# Nanobody swaps against YmjA

The target was the uncharacterized Escherichia coli protein YmjA: MNHDIPLKYFDIADEYATECAEPVAEAERTPLAHYFQLLLTRLMNNEEISEEAQHEMAAEAGINPVRIDEIAEFLNQWGNE

Starting nanobody, numbered sequentially along the chain: EVQLVESGGGLVQPGGSLRLSCAASGFAFSKFAMYWVRQAPGKGLEWVATISSKSGRTYYVDSVKGRFTISRDNAKKSLYLQMNSLRAEDTAVYYCARISYYRDPLTGTSTISMYRGQGTLVTVSS

Predicted structure:
Amino acid sequence: MNHDIPLKYFDIADEYATECAEPVAEAERTPLAHYFQLLLTRLMNNEEISEEAQHEMAAEAGINPVRIDEIAEFLNQWGNE
Amino acid sequence: EVQLVESGGGLVQPGGSLRLSCAASGFAFSKFAMYWVRQAPGKGLEWVATISSKSGRTYYVDSVKGRFTISRDNAKKSLYLQMNSLRAEDTAVYYCARISYYRDPLTGTSTISMYRGQGTLVTVSS
Repeated sequence: MNHDIPLKYFDIADEYATECAEPVAEAERTPLAHYFQLLLTRLMNNEEISEEAQHEMAAEAGINPVRIDEIAEFLNQWGNE
Repeated sequence: EVQLVESGGGLVQPGGSLRLSCAASGFAFSKFAMYWVRQAPGKGLEWVATISSKSGRTYYVDSVKGRFTISRDNAKKSLYLQMNSLRAEDTAVYYCARISYYRDPLTGTSTISMYRGQGTLVTVSS
């Protein structure tokens, strides 16, 4: 029941899933979209987001925190080319 | 010192076009994805468009798809936004932005941040 998450964050999560080292299971898709929503919303409103804040958002969204650094690198380059 | 300097904003009529530019310096531009974000009067920041570091991928929010085109020239360290079919709701300050990810090698802790320039004002009005 996550239709409150805008579709654009599912699109971003799907793009990340094409590049990530560990495959994204179907059950992870909605938590990932939620994490991208939290992260990008906070980035728009803040200059800097600490590691602690990234872990807090990961816990809130329900993603495995091992993905935090890979997601940050994905946003830094928008995937591998 | 990282610098992003936007230009090309101005007053334009609905249906018109503008081309925004962003001059980047102080970092390895070709290694970073670049973003355009905007802030309409009295509103929060809105993500508009993204282009990957080597221009292989682009993403647009639905409200600008088909009207806006993001591009970059890595040799000139420049980012562009071609805006066509402008509407009143496109009125905003437009910012060129980059996301930085930094991992402190001594502590192993990391941060993610958004750096943006001063912005350039686009006004779409009759």

All structures were modelled, and all effects on binding were computed from them, not measured.

## S52H/M114K

S52H/M114K was predicted to impair binding severely. In the starting nanobody, CDR2 Ser52 had touched target Trp78 and hydrogen-bonded to Glu81, while CDR3 Met114 lay against target Met44. A charged lysine may have suited that nonpolar neighbour poorly, but the candidate could not be placed reliably. The starting design remained the template.

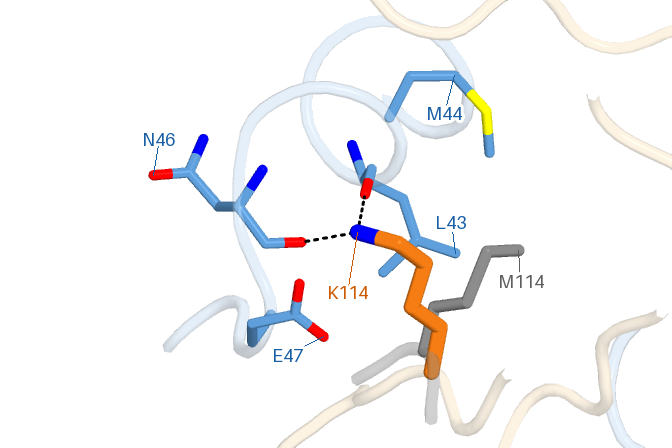
M114K near target Leu43 and Met44, with the old side chain gray, the new one orange and target residues blue. These views use one predicted model apiece and draw its polar contacts as dashes; the description keeps to bonds found in a majority of the models.

## S55R/S113Y

S55R/S113Y was predicted to be harmful and was dropped. CDR2 Arg55 found no lasting partner where serine had grazed target Glu81, and CDR3 Tyr113 rested on target Glu48, as serine had. Nearby, binder Ser52 lost its hydrogen bond to target Glu81, so the cost may have been indirect.

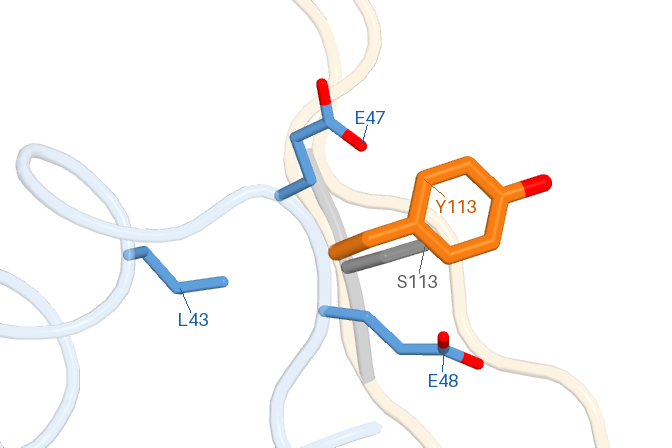
S113Y beside target Leu43, Glu47 and Glu48.

## S52R/R57Y

The CDR2 pair S52R/R57Y was predicted to diminish binding slightly. Binder Arg52 took over Arg57's salt bridges to target Glu15 and Glu19, while the new tyrosine bonded to the backbone of target Asp11. However, binder Ala33 lost its hold on target Asn76, Gln77 and Trp78, perhaps the price of relocating the charge. The template stayed.

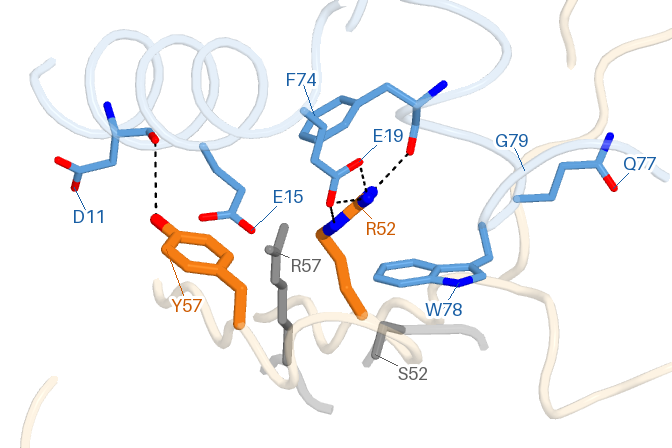
S52R and R57Y with target Asp11, Glu15, Glu19 and Trp78.

## F32Y/Y101H

F32Y/Y101H was predicted to improve binding slightly and became the template. CDR1 Tyr32 preserved phenylalanine's packing against target Asn76. In CDR3, His101 traded tyrosine's hydrogen bond to target Asp69 for one to Glu73, still touching Asp69 and Ala72. The smaller polar ring may have fitted this acidic helix better, though neither swap was tested alone.

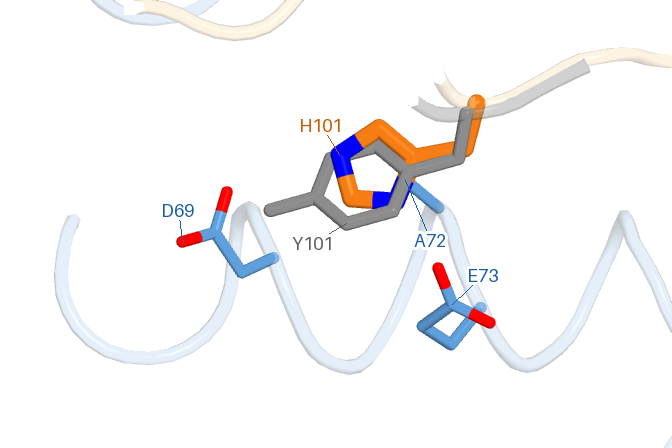
Y101H against target Asp69, Ala72 and Glu73.

## S55R/H101N/T109E

Predicted binding diminished a little with S55R/H101N/T109E, which was set aside. Binder Arg55 gained a salt bridge to target Glu81, but Asn101 retained only target Ala72, losing histidine's bond to Glu73. Binder Glu109 scarcely reached target Glu51, where threonine had packed, possibly because like charges repel.

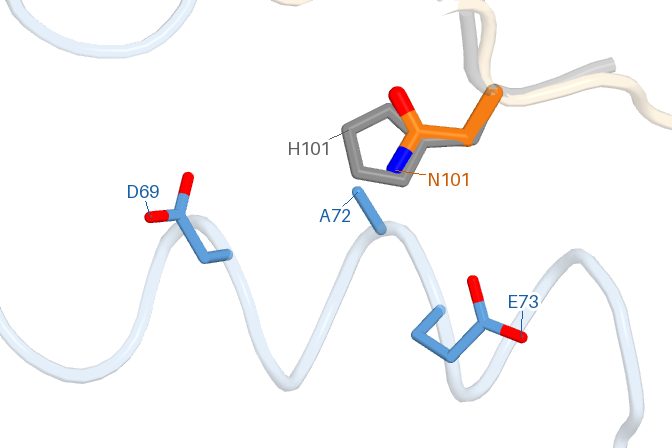
H101N facing target Asp69, Ala72 and Glu73.

## S55R/S100I

S55R/S100I was predicted to boost binding, and both swaps were carried forward. Binder Arg55 only skimmed target Glu81, like the serine before it, and CDR3 Ile100 brushed target Asn76, where serine had lacked a partner. These contacts explained little, although binder Ser53 gained a backbone hydrogen bond with target Gln77.

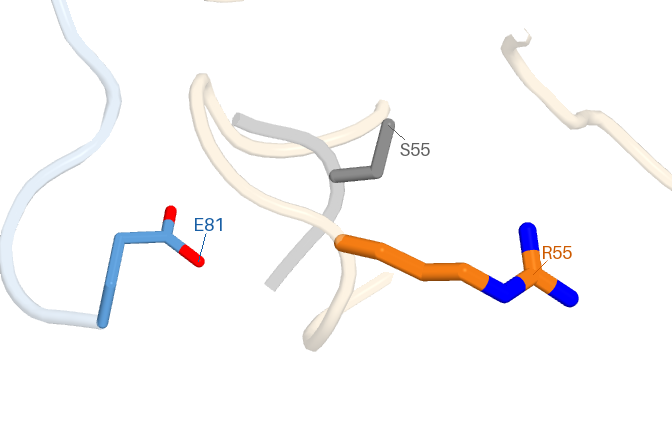
S55R near target Glu81.

## R98Q/R103N

R98Q/R103N was predicted to be harmless but no help, so the template stood. In CDR3, position 98 lost a glancing contact with target Asn76, and position 103 its salt bridge to target Asp69. That bridge may have been dispensable, or offset by new contacts between binder Arg55 and target Glu81.

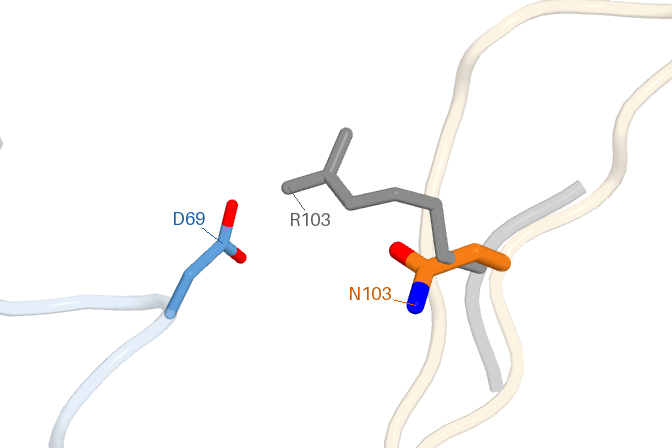
R103N near target Asp69.

## S53N/H101R

S53N/H101R was predicted to impair binding and was not kept. Binder Asn53 reproduced serine's bonds to target Gln77 and Glu81. Binder Arg101 replaced histidine's hydrogen bond with salt bridges to target Asp69 and Glu73, but binder Arg103 lost its own bridge to Asp69. The arginines may have competed for one carboxylate.

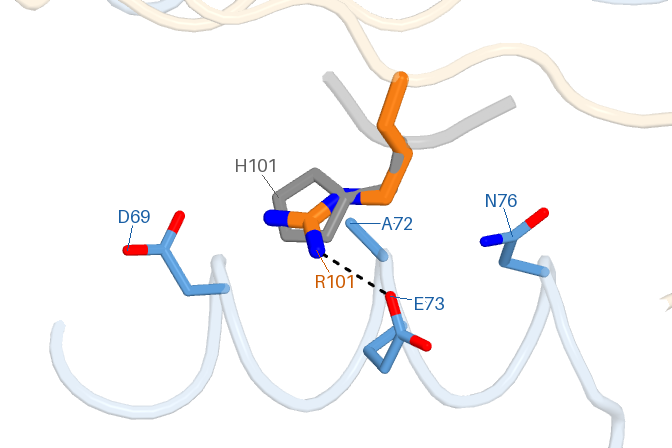
H101R with target Asp69, Ala72, Glu73 and Asn76.

## K31N/S113Y/M114L

K31N/S113Y/M114L was predicted to be helpful, making this candidate the template. Each position kept its partner: Asn31 grazed target Gln77, Tyr113 lay on target Glu48, and Leu114 on target Met44. Leucine, nonpolar like methionine but less flexible, may have fitted more snugly, but the contacts did not reveal the source of the gain.

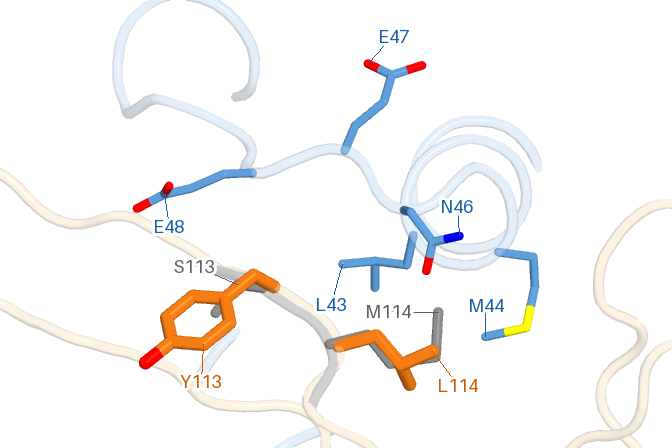
S113Y and M114L beside target Leu43, Met44 and Glu48.

## R55N/H101F

R55N/H101F was predicted to diminish binding sharply and was discarded. Binder position 55 gave up the salt bridge it now made to target Glu81. Binder Phe101 leaned on target Asp69 and Ala72 but could not replace histidine's hydrogen bond to Glu73. Losing two polar links to acidic residues plausibly explained the drop.

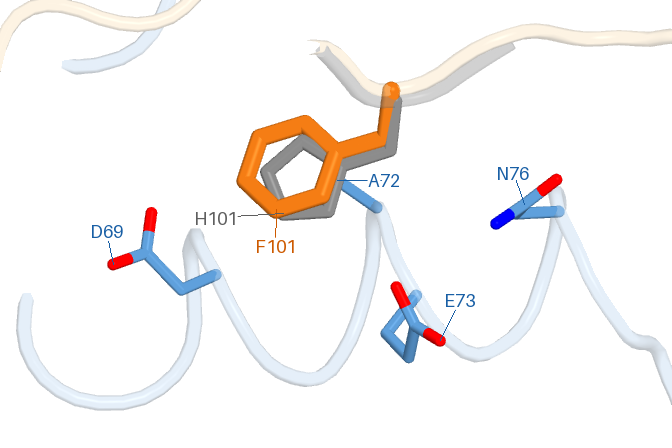
H101F against target Asp69, Ala72 and Glu73.

## S52T/H101Y

S52T/H101Y was predicted to be very harmful, leaving the template unchanged. Binder Thr52 still touched target Trp78, and the restored Tyr101 bonded to target Asp69 instead of Glu73. Framework Leu45 also lost contact with target Met44. These modest changes did not readily account for so large an effect.

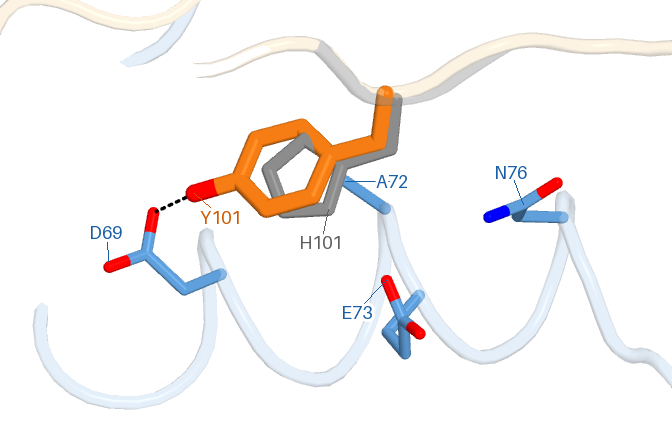
H101Y with target Asp69, Ala72, Glu73 and Asn76.

## Y35Q/R98Q/S110H

Y35Q/R98Q/S110H was predicted to impair binding and was dropped. Binder Gln35 lost tyrosine's packing on target Trp78 and its bond to the Leu75 backbone, while binder Gln98 lost arginine's bond to target Asn76. CDR3 His110 kept the backbone pairing with target Glu51 and added bonds to Gln54 and Asp69, apparently too little compensation.

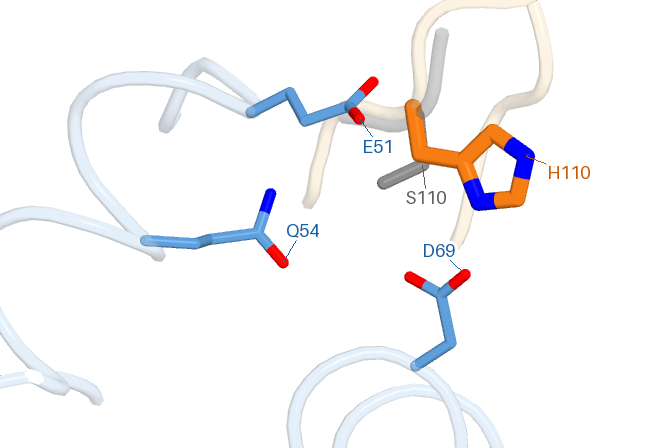
S110H among target Glu51, Gln54 and Asp69.

## A33N/S52N/L114Y

Predicted binding was greatly diminished by A33N/S52N/L114Y, and the template stayed. Binder Ala33 and Ser52 had sat against target Trp78, and binder Leu114 against target Met44. The replacements may have fitted these sites poorly, but no dependable bound arrangement emerged to show which mattered.

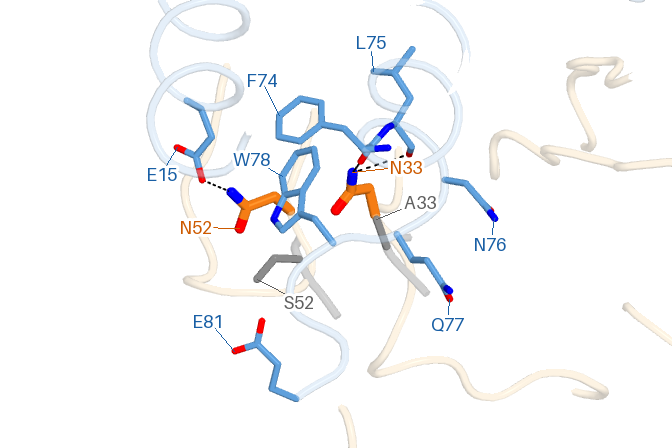
A33N and S52N near target Asn76, Gln77 and Trp78.

## Y32N/H101Y

Y32N/H101Y was predicted to be harmful and was not adopted. Binder Asn32 replaced aromatic packing on target Asn76 with a hydrogen bond, and Tyr101 again bonded to target Asp69 rather than Glu73. Lost nonpolar contacts, from binder Ile99 and Leu114 to target Leu43 and Met44, may also have contributed.

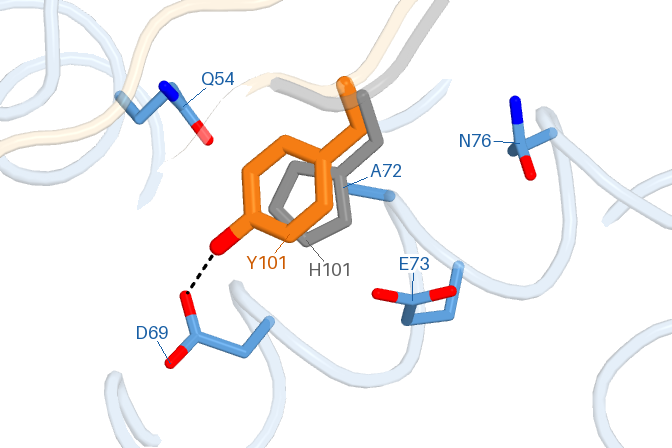
H101Y near target Gln54, Asp69, Ala72 and Glu73.

## H101V/I112A

H101V/I112A was predicted to impair binding heavily and was discarded. CDR3 Ala112 kept the backbone bond to target Ile49 but lost isoleucine's packing against target Leu39, Leu43, Ile49, Gln54 and Ala72. This probably left a largely hydrophobic pocket unfilled, while binder Val101 also forfeited the hydrogen bond to target Glu73.

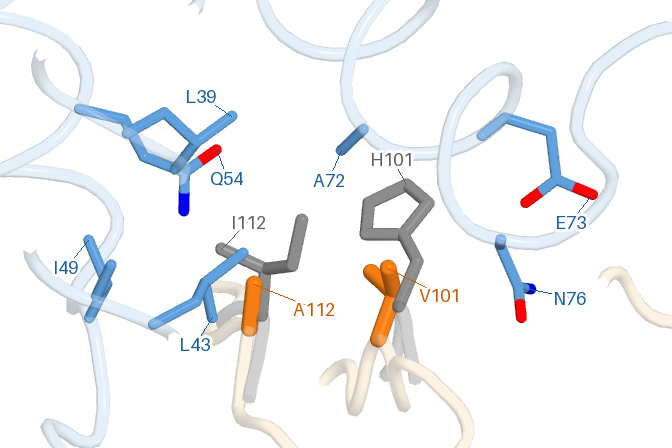
H101V and I112A with target Leu39, Leu43, Ile49 and Glu73.

## T50E/I112W

T50E/I112W was predicted to diminish binding, so the template held. CDR2 Glu50 traded threonine's contact with target Trp78 for a salt bridge to target Lys8. Binder Trp112 kept isoleucine's partners and added target Leu75, but the nanobody shifted, and its Tyr32 and Ala33 lost contacts with target Asn76. Either the bulk or the new charge could have displaced it.

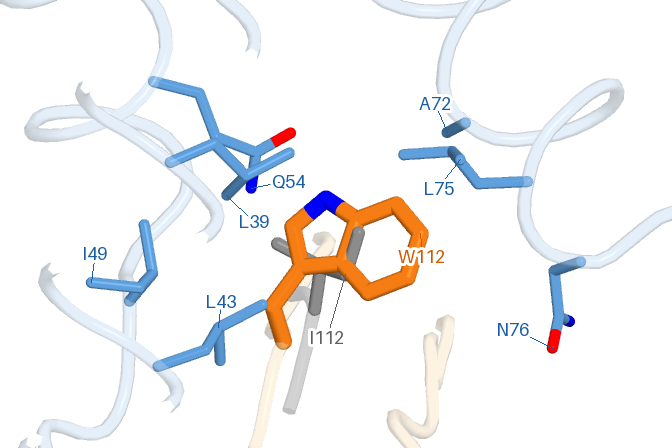
I112W among target Leu39, Leu43, Ile49 and Leu75.

## The final design and what YmjA favored

The best design carried K31N/F32Y/S55R/S100I/Y101H/S113Y/M114L. Its interface was modelled with confidence, and the swaps together were predicted to improve binding greatly over the start.

Final sequence: EVQLVESGGGLVQPGGSLRLSCAASGFAFSNYAMYWVRQAPGKGLEWVATISSKRGRTYYVDSVKGRFTISRDNAKKSLYLQMNSLRAEDTAVYYCARIIHYRDPLTGTSTIYLYRGQGTLVTVSS

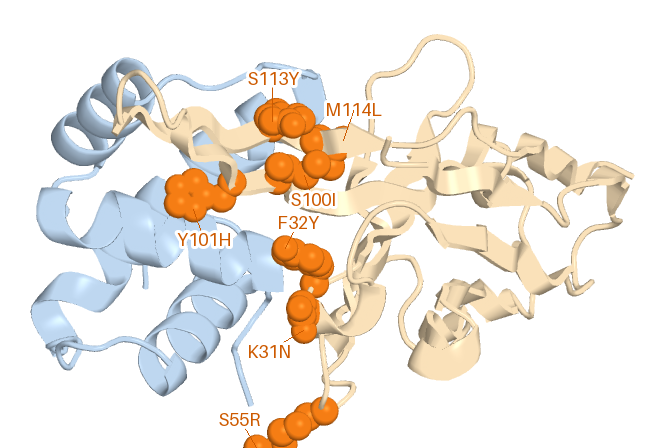
The final complex, with the target pale blue, the binder pale orange and changed side chains as orange spheres.

In CDR3, the predictions favored medium-sized aliphatic side chains: Ile112 in the pocket around target Leu39, Leu43 and Ile49, and Leu114 on target Met44. Around target Trp78, they favored keeping the binder's compact Ala33, Thr50 and Ser52 and aromatic Tyr35, with another ring at binder position 32 against target Asn76.

For the target's acidic surface, the predictions favored binder arginines at 55 and 57, together reaching Glu15, Glu19 and Glu81, and histidine at 101, bonded to target Glu73. Every candidate that replaced this histidine fared worse, even one that formed salt bridges there.

The predictions also argued against shrinking or greatly enlarging binder Ile112, putting lysine or tyrosine at 114, and disturbing the residues around target Trp78. Because swaps always came in groups, each single-position preference remained an inference.